# Side-chain replacements in a nanobody against a desulfoferrodoxin iron-binding domain

An exposed β-strand poses a double chemical problem: its backbone needs hydrogen-bond partners, while the hydrophobic side chains around it need nonpolar cover. This site combined such a strand with loops bearing aromatic and acidic residues. The target was a desulfoferrodoxin ferrous iron-binding domain-containing protein from Candidatus Portnoybacteria, and the binder was a 122-residue nanobody.

Target sequence: MLISFPENPEKLTAFEKMHIPAVWLLGSQIKVTVGEKPHLMMPNHFIEWIELYDGEECLARVELRPQQKAEFIVDIGGRVGYFKARALCSQHGLWQSGWR

Starting nanobody: QVQLQESGGGLVQAGGSLRLSCAASGTILSLYTVGWYRQAPGKERELVAGITRGGSTYYADSVKGRFTISRDNAKNTVYLQMNSLKPEDTAVYYCAVTSQDEIPVTGGPDYWGQGTQVTVSS

All structures and binding outcomes here were computed with a structure prediction model, and none was measured experimentally. Residues were numbered sequentially along each chain, without an antibody numbering scheme.

In the starting model, the nanobody's CDR3 loop ran alongside target Val23, Trp24 and Leu25, while its framework met target Glu10, Val80, Tyr82, Lys84 and Trp99. Each round made replacements in the parent, meaning the best nanobody at that point.

## Round 1: T106V

Thr106 in CDR3, which hydrogen-bonded to the backbone of target Val23 and packed against target Val23 and Ser97, became valine. Predicted binding improved greatly.

Val106 kept both packing contacts and formed a backbone-to-backbone hydrogen bond with target Val23. Exchanging a hydroxyl for a methyl probably suited the nonpolar surroundings and favored strand pairing. Framework Glu44 lost its contacts with target Tyr82 and Lys84, but T106V was carried forward.

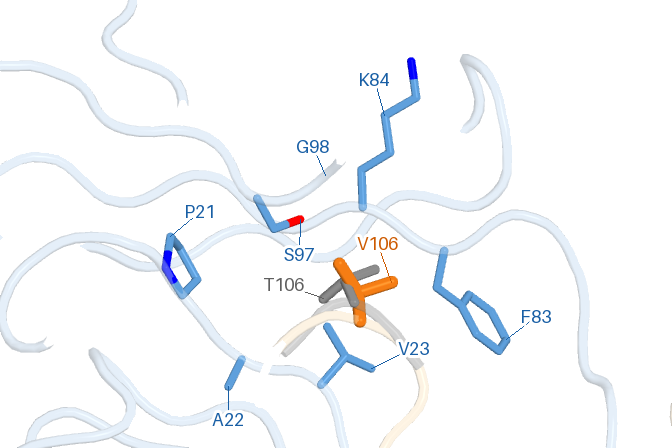
T106V, with the old side chain in gray, the new one in orange, and target residues including Val23, Phe83 and Ser97 in blue. Each close-up shows one of several predicted models, with close polar atoms joined by dashes; some don't hold up in repeat predictions, and the text doesn't count them.

## Round 2: I103Q

Glutamine replaced CDR3 Ile103, which shared a backbone hydrogen bond with target Leu25 and packed against it. The modelled interaction became much weaker.

The variant could not be placed reliably on the target. Glutamine can make the same backbone bond, so the loss may have reflected isoleucine's nonpolar surface or its preference for extended conformations.

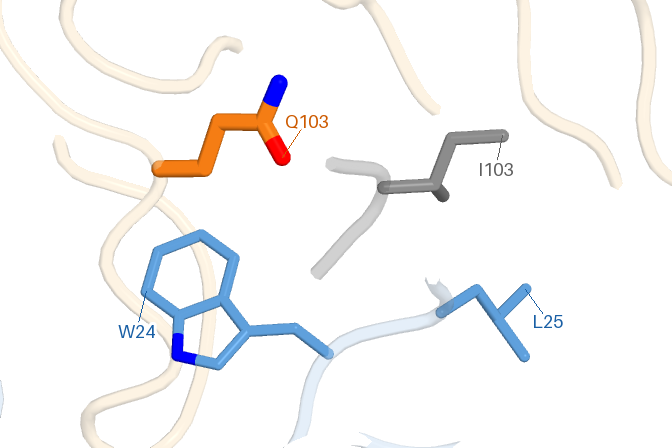
I103Q laid onto the parent's pose, beside target Trp24 and Leu25.

## Round 3: G108A

The backbone of CDR3 Gly108 hydrogen-bonded to target Glu36. With alanine in its place, predicted binding was reduced.

Ala108 lost that bond and only grazed the glutamate. New hydrogen bonds from binder Gln39 to target Glu10 and from binder Tyr58 to target Gly27 did not compensate. Even a methyl group may have disturbed the loop's approach to target Glu36.

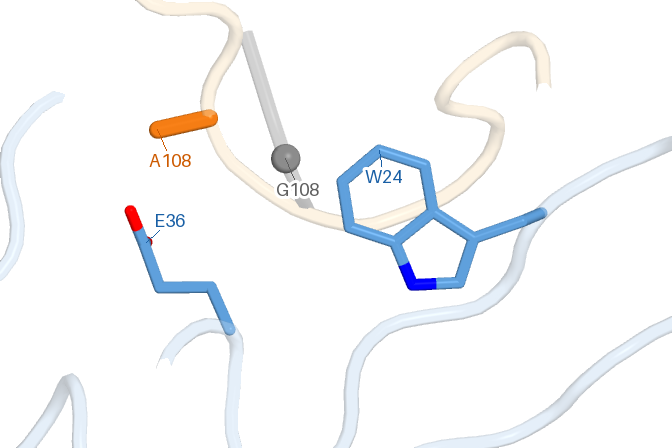
G108A with target Trp24 and Glu36.

## Round 4: G107M

Methionine was introduced at CDR3 Gly107, which had only marginal contact with target Ala22, Val23 and Glu36. Predicted binding was essentially unchanged, and the parent was kept.

Met107 reached target Pro6, Leu12, Ile20, Ala22 and Ser97. The contacts did not explain why this extra packing brought no benefit, although the cost of ordering a flexible side chain could have offset it.

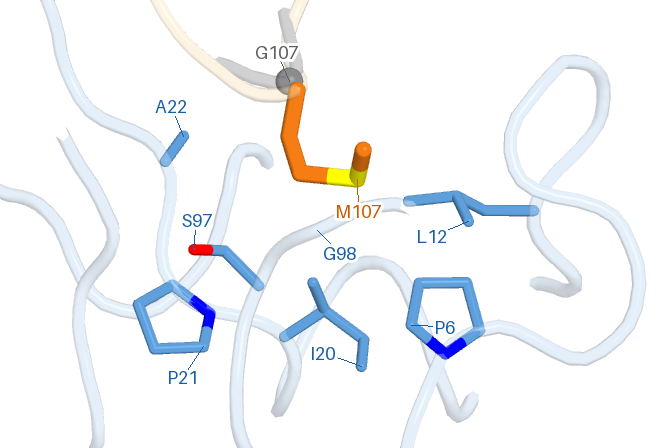
G107M with target residues including Pro6, Leu12, Ile20 and Ala22.

## Round 5: V106L

CDR3 Val106, backbone-paired with target Val23 and resting on target Val23 and Ser97, was changed to leucine. This weakened the modelled interaction.

Leu106 preserved the backbone bond but traded target Ser97 for Phe83, and framework Trp112 lost contact with target Glu10. Hydrophobicity alone seemed insufficient, and the shorter, β-branched valine probably fitted the strand better.

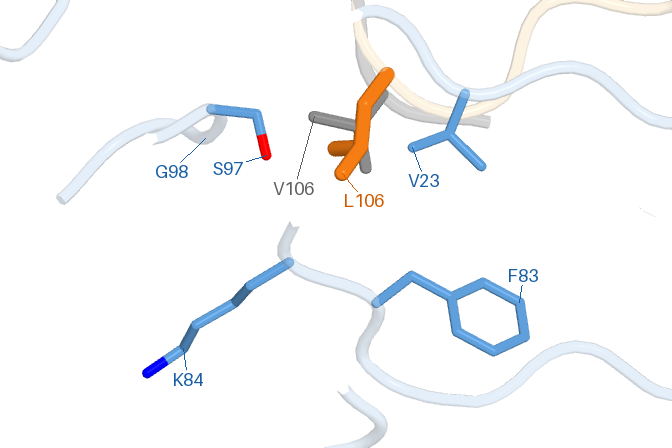
V106L near target Val23, Phe83 and Ser97.

## Round 6: I103V + G107Q + G108K

Three CDR3 residues changed together. Ile103 had paired with and packed against target Leu25, Gly107 had brushed target Ala22, Val23 and Glu36, and Gly108 had bonded to that glutamate. Predicted binding fell sharply.

No dependable pose emerged. The loss of Gly108 was a plausible contributor, given round 3, but the three effects could not be separated.

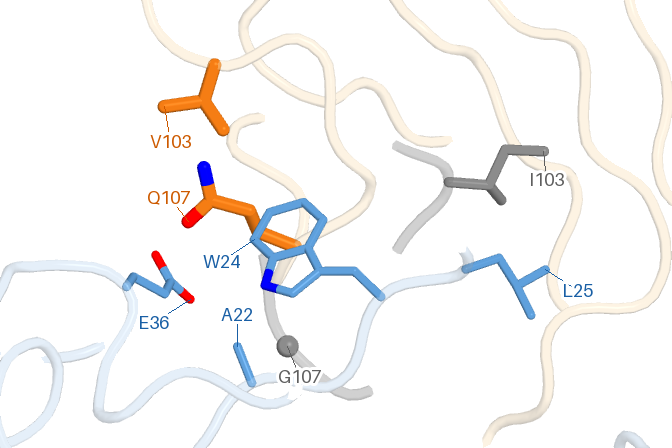
I103V and G107Q laid onto the parent's pose, with target Ala22, Trp24, Leu25 and Glu36.

## Round 7: V105I

CDR3 Val105 paired with the backbone of target Val23 and sat among target Val23, Trp24, Leu25 and Phe83. Replacing it with isoleucine strengthened the modelled interaction.

Ile105 retained all these contacts, and neighboring Val106 gained packing against target Phe83. The extra carbon probably filled the hydrophobic patch more fully while preserving β-branching. V105I joined T106V in the parent.

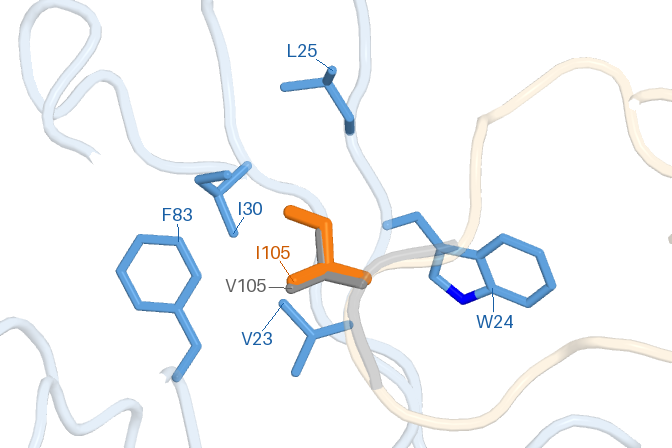
V105I among target Val23, Trp24, Leu25, Ile30 and Phe83.

## Round 8: Y58W + T98V + V106Y

In the parent, CDR2 Tyr58 touched target Leu25, CDR3 Thr98 touched target Trp24, and CDR3 Val106 paired with target Val23 and packed against target Phe83. Their joint replacement greatly reduced predicted binding.

The binding orientation became uncertain. Tyrosine may have been too bulky at position 106, where leucine had already been unfavorable, but the other replacements could also have contributed.

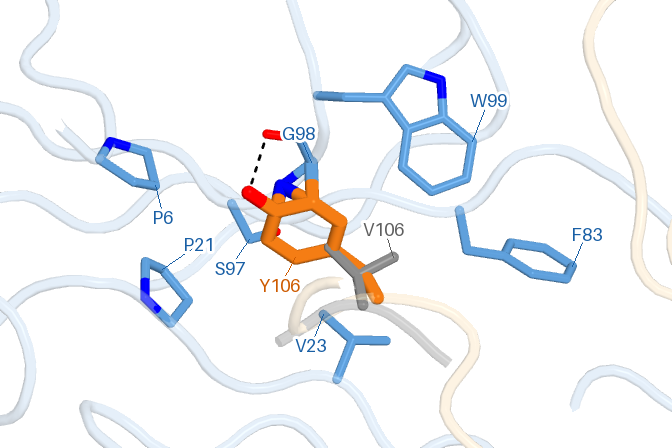
V106Y with target residues including Val23, Phe83, Ser97 and Trp99.

## Round 9: P104G

Glycine replaced CDR3 Pro104, whose ring lay against target Trp24. The result was a far weaker modelled interaction.

The nanobody had no well-defined placement. Proline both supplies nonpolar surface and restrains the backbone, so glycine probably cost packing and loosened the segment that paired with the target strand.

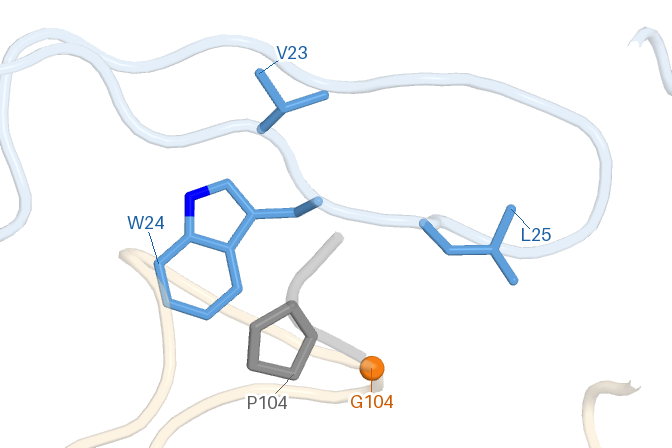
P104G laid onto the parent's pose, beside target Val23, Trp24 and Leu25.

## Round 10: G108R

CDR3 Gly108, with its backbone bond to target Glu36, was exchanged for arginine. Predicted binding dropped steeply.

Although arginine could in principle form a salt bridge with that glutamate, no reliable complex was obtained. As with alanine, a need for glycine's small size or backbone freedom was the likely explanation.

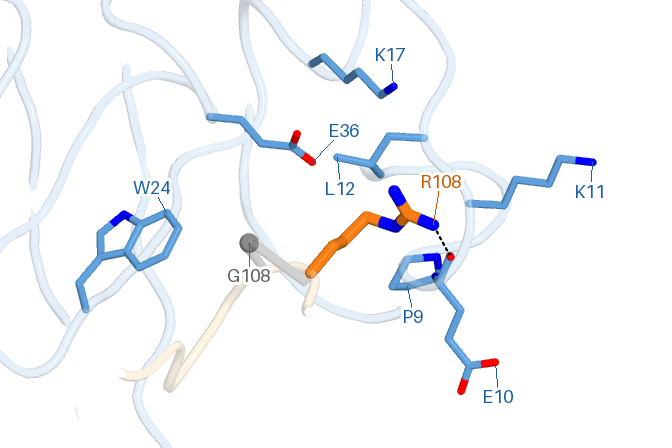
G108R with target residues including Glu10, Leu12, Trp24 and Glu36.

## Round 11: S30R + E102G + P109I

CDR1 Ser30 had no persistent target contact. In CDR3, Glu102 packed against target Trp24 and Leu26 and formed a salt bridge with target Lys31, while Pro109 skimmed target Glu36. Replacing all three improved predicted binding, and the set was carried forward.

Arg30 found no steady partner, Gly102 gave up the salt bridge and most of the packing, and Ile109 remained peripheral. The contacts did not account for the gain, and no single replacement could be credited.

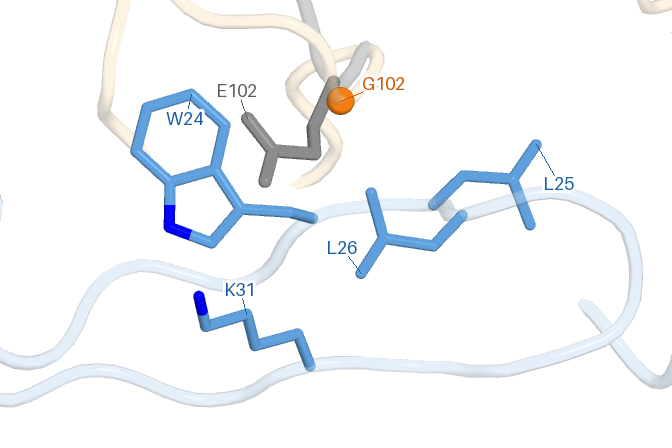
E102G with target Trp24, Leu25, Leu26 and Lys31.

## Round 12: Y58L + I103Y + V106L

These replacements affected CDR2 Tyr58, now against target Leu25 and Val80, and CDR3 Ile103 and Val106, backbone-paired with target Leu25 and Val23 respectively. The modelled interaction weakened severely.

There was no trustworthy pose to inspect. V106L had been unfavorable alone, and altering two further contact residues may have compounded its effect.

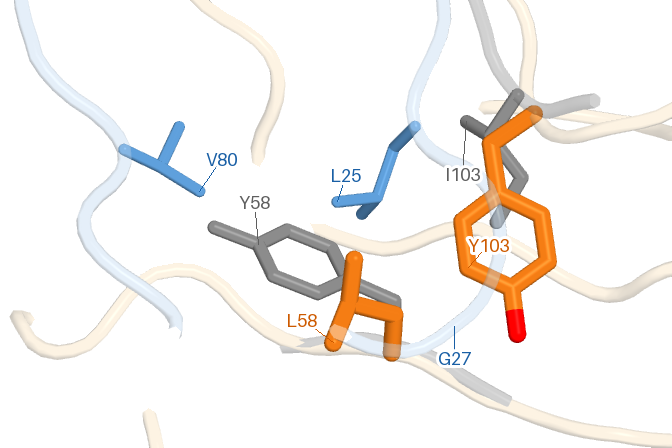
I103Y and Y58L laid onto the parent's pose, with target Leu25, Gly27 and Val80.

## Round 13: I103K + P104F + G108F

Within CDR3, Ile103 had paired with target Leu25, Pro104 had rested on target Trp24, and Gly108 had bonded to target Glu36. Predicted binding was much reduced by the combination.

The model settled on no clear arrangement. Each position had already proved sensitive to a single replacement, so any of them could have contributed.

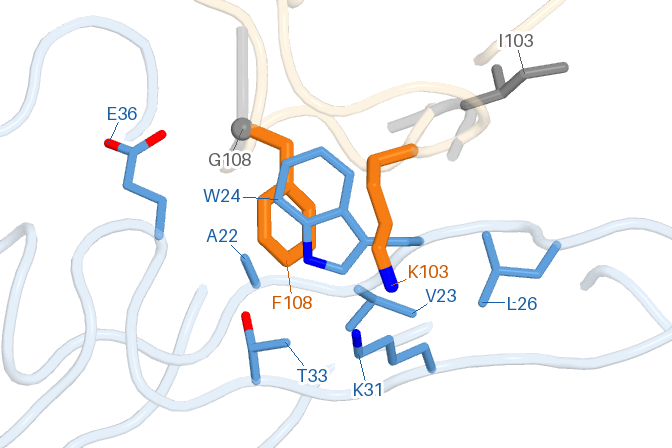
G108F and I103K laid onto the parent's pose, with target residues including Trp24, Leu26, Lys31 and Glu36.

## Round 14: G102E + G107D + G108F

Three CDR3 glycines received side chains. Gly102 had lightly touched target Trp24, Leu25 and Leu26, Gly107 had grazed target Glu36, and Gly108 had hydrogen-bonded to it. A large reduction in predicted binding followed.

The pose was unresolved. Phe108 may have distorted the loop, and Asp107 may have been repelled by target Glu36. The effect of restoring Glu102 could not be isolated.

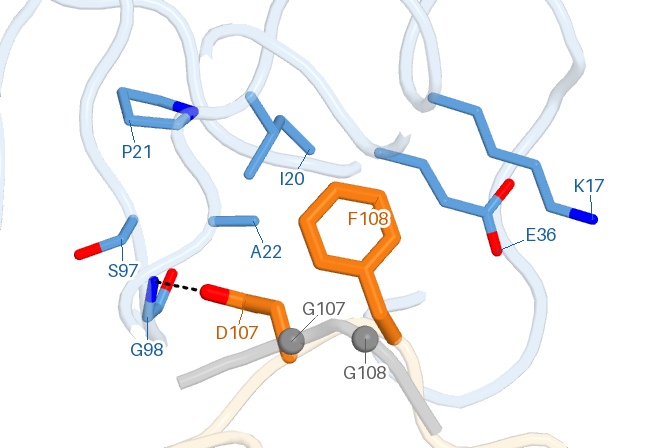
G108F and G107D with target residues including Lys17, Ile20, Ala22 and Glu36.

## Round 15: G108V

Valine took the place of CDR3 Gly108, the backbone partner of target Glu36. The modelled interaction was far weaker than the parent's.

Val108 packed against the glutamate without the hydrogen bond. Binder Ile105 lost contact with target Trp24, and framework Arg45 moved its packing from target Glu10 to Trp99. Added bulk at this position appeared to disturb the wider interface.

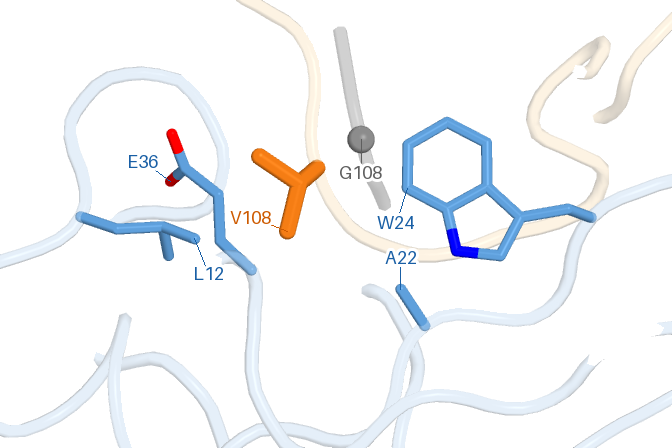
G108V with target Leu12, Ala22, Trp24 and Glu36.

## Round 16: Y58V

CDR2 Tyr58, which spanned target Leu25 and Val80, was shortened to valine. Predicted binding declined greatly.

Val58 reached only target Leu25, and the pose shifted. Binder Val106 lost its packing against target Phe83, as did binder Arg45 against target Glu10. The tyrosine's reach had probably helped to hold the nanobody's orientation.

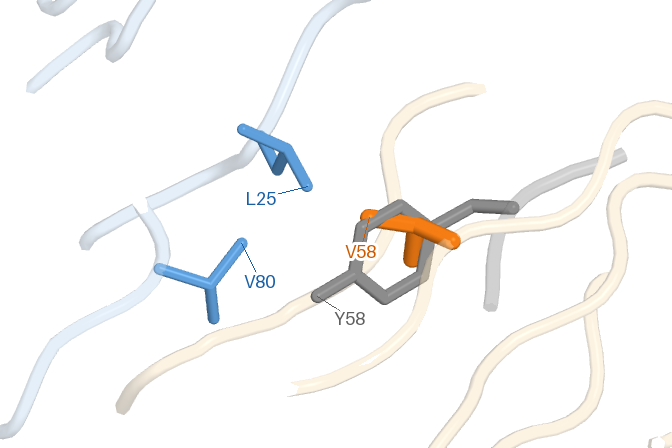
Y58V with target Leu25 and Val80.

## Round 17: I105D + G108I + I109L

CDR3 Ile105 lay among target Val23, Trp24, Leu25, Val80 and Phe83, while binder Gly108 bonded to target Glu36 and binder Ile109 scarcely reached it. Changing all three made the modelled interaction much weaker.

No credible pose remained. Burying aspartate in a hydrophobic patch and losing Gly108 were both likely penalties, although their shares were unknown.

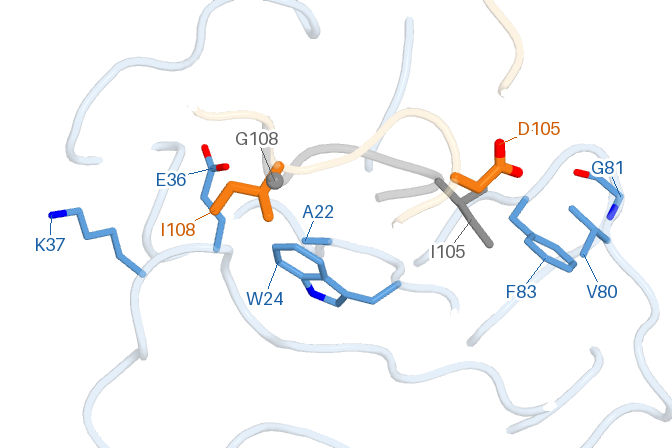
I105D and G108I laid onto the parent's pose, with target residues including Trp24, Glu36, Val80 and Phe83.

## Final design: S30R + E102G + V105I + T106V + P109I

The best design overall came from round 11. Its predicted binding was greatly improved over that of the starting nanobody, and its interface was modelled with moderate confidence.

Final nanobody: QVQLQESGGGLVQAGGSLRLSCAASGTILRLYTVGWYRQAPGKERELVAGITRGGSTYYADSVKGRFTISRDNAKNTVYLQMNSLKPEDTAVYYCAVTSQDGIPIVGGIDYWGQGTQVTVSS

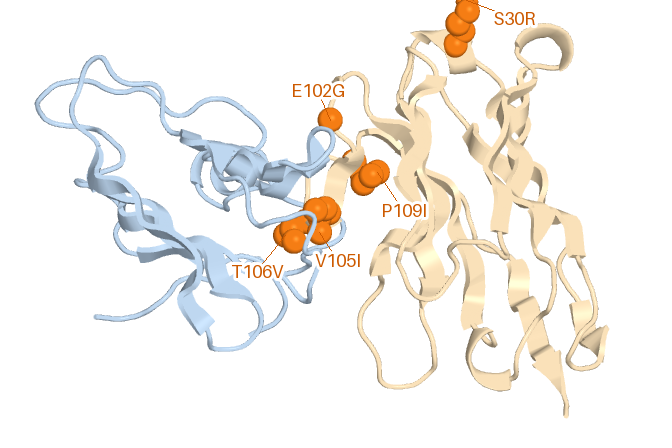
The whole final complex, with the target in pale blue, the nanobody in pale orange and side chains that differ from the start as orange spheres.

## What the predictions favored

The modelled interface centered on CDR3 backbone pairing, from Ile103 to target Leu25 and from Ile105 and Val106 to target Val23. The predictions favored nonpolar, β-branched side chains along this binder segment: isoleucine over glutamine at 103, isoleucine over valine at 105, and valine over both threonine and leucine at 106.

Around that core, they favored binder Pro104 against target Trp24, binder Gly108 for its backbone bond to target Glu36, and the long aromatic side chain of binder Tyr58 across target Leu25 and Val80. Framework Glu44 and Arg45 met target Trp99 and Glu10 respectively, and CDR3 Gln100 met target Trp24, but none was varied. Binder position 107 tolerated methionine without benefit, and the Glu102 salt bridge was dispensable when E102G came with S30R + P109I.

The binder changes to avoid, according to these predictions, were adding a side chain at 108, enlarging Val106, shortening Tyr58, making position 103 polar and exchanging Pro104 for glycine.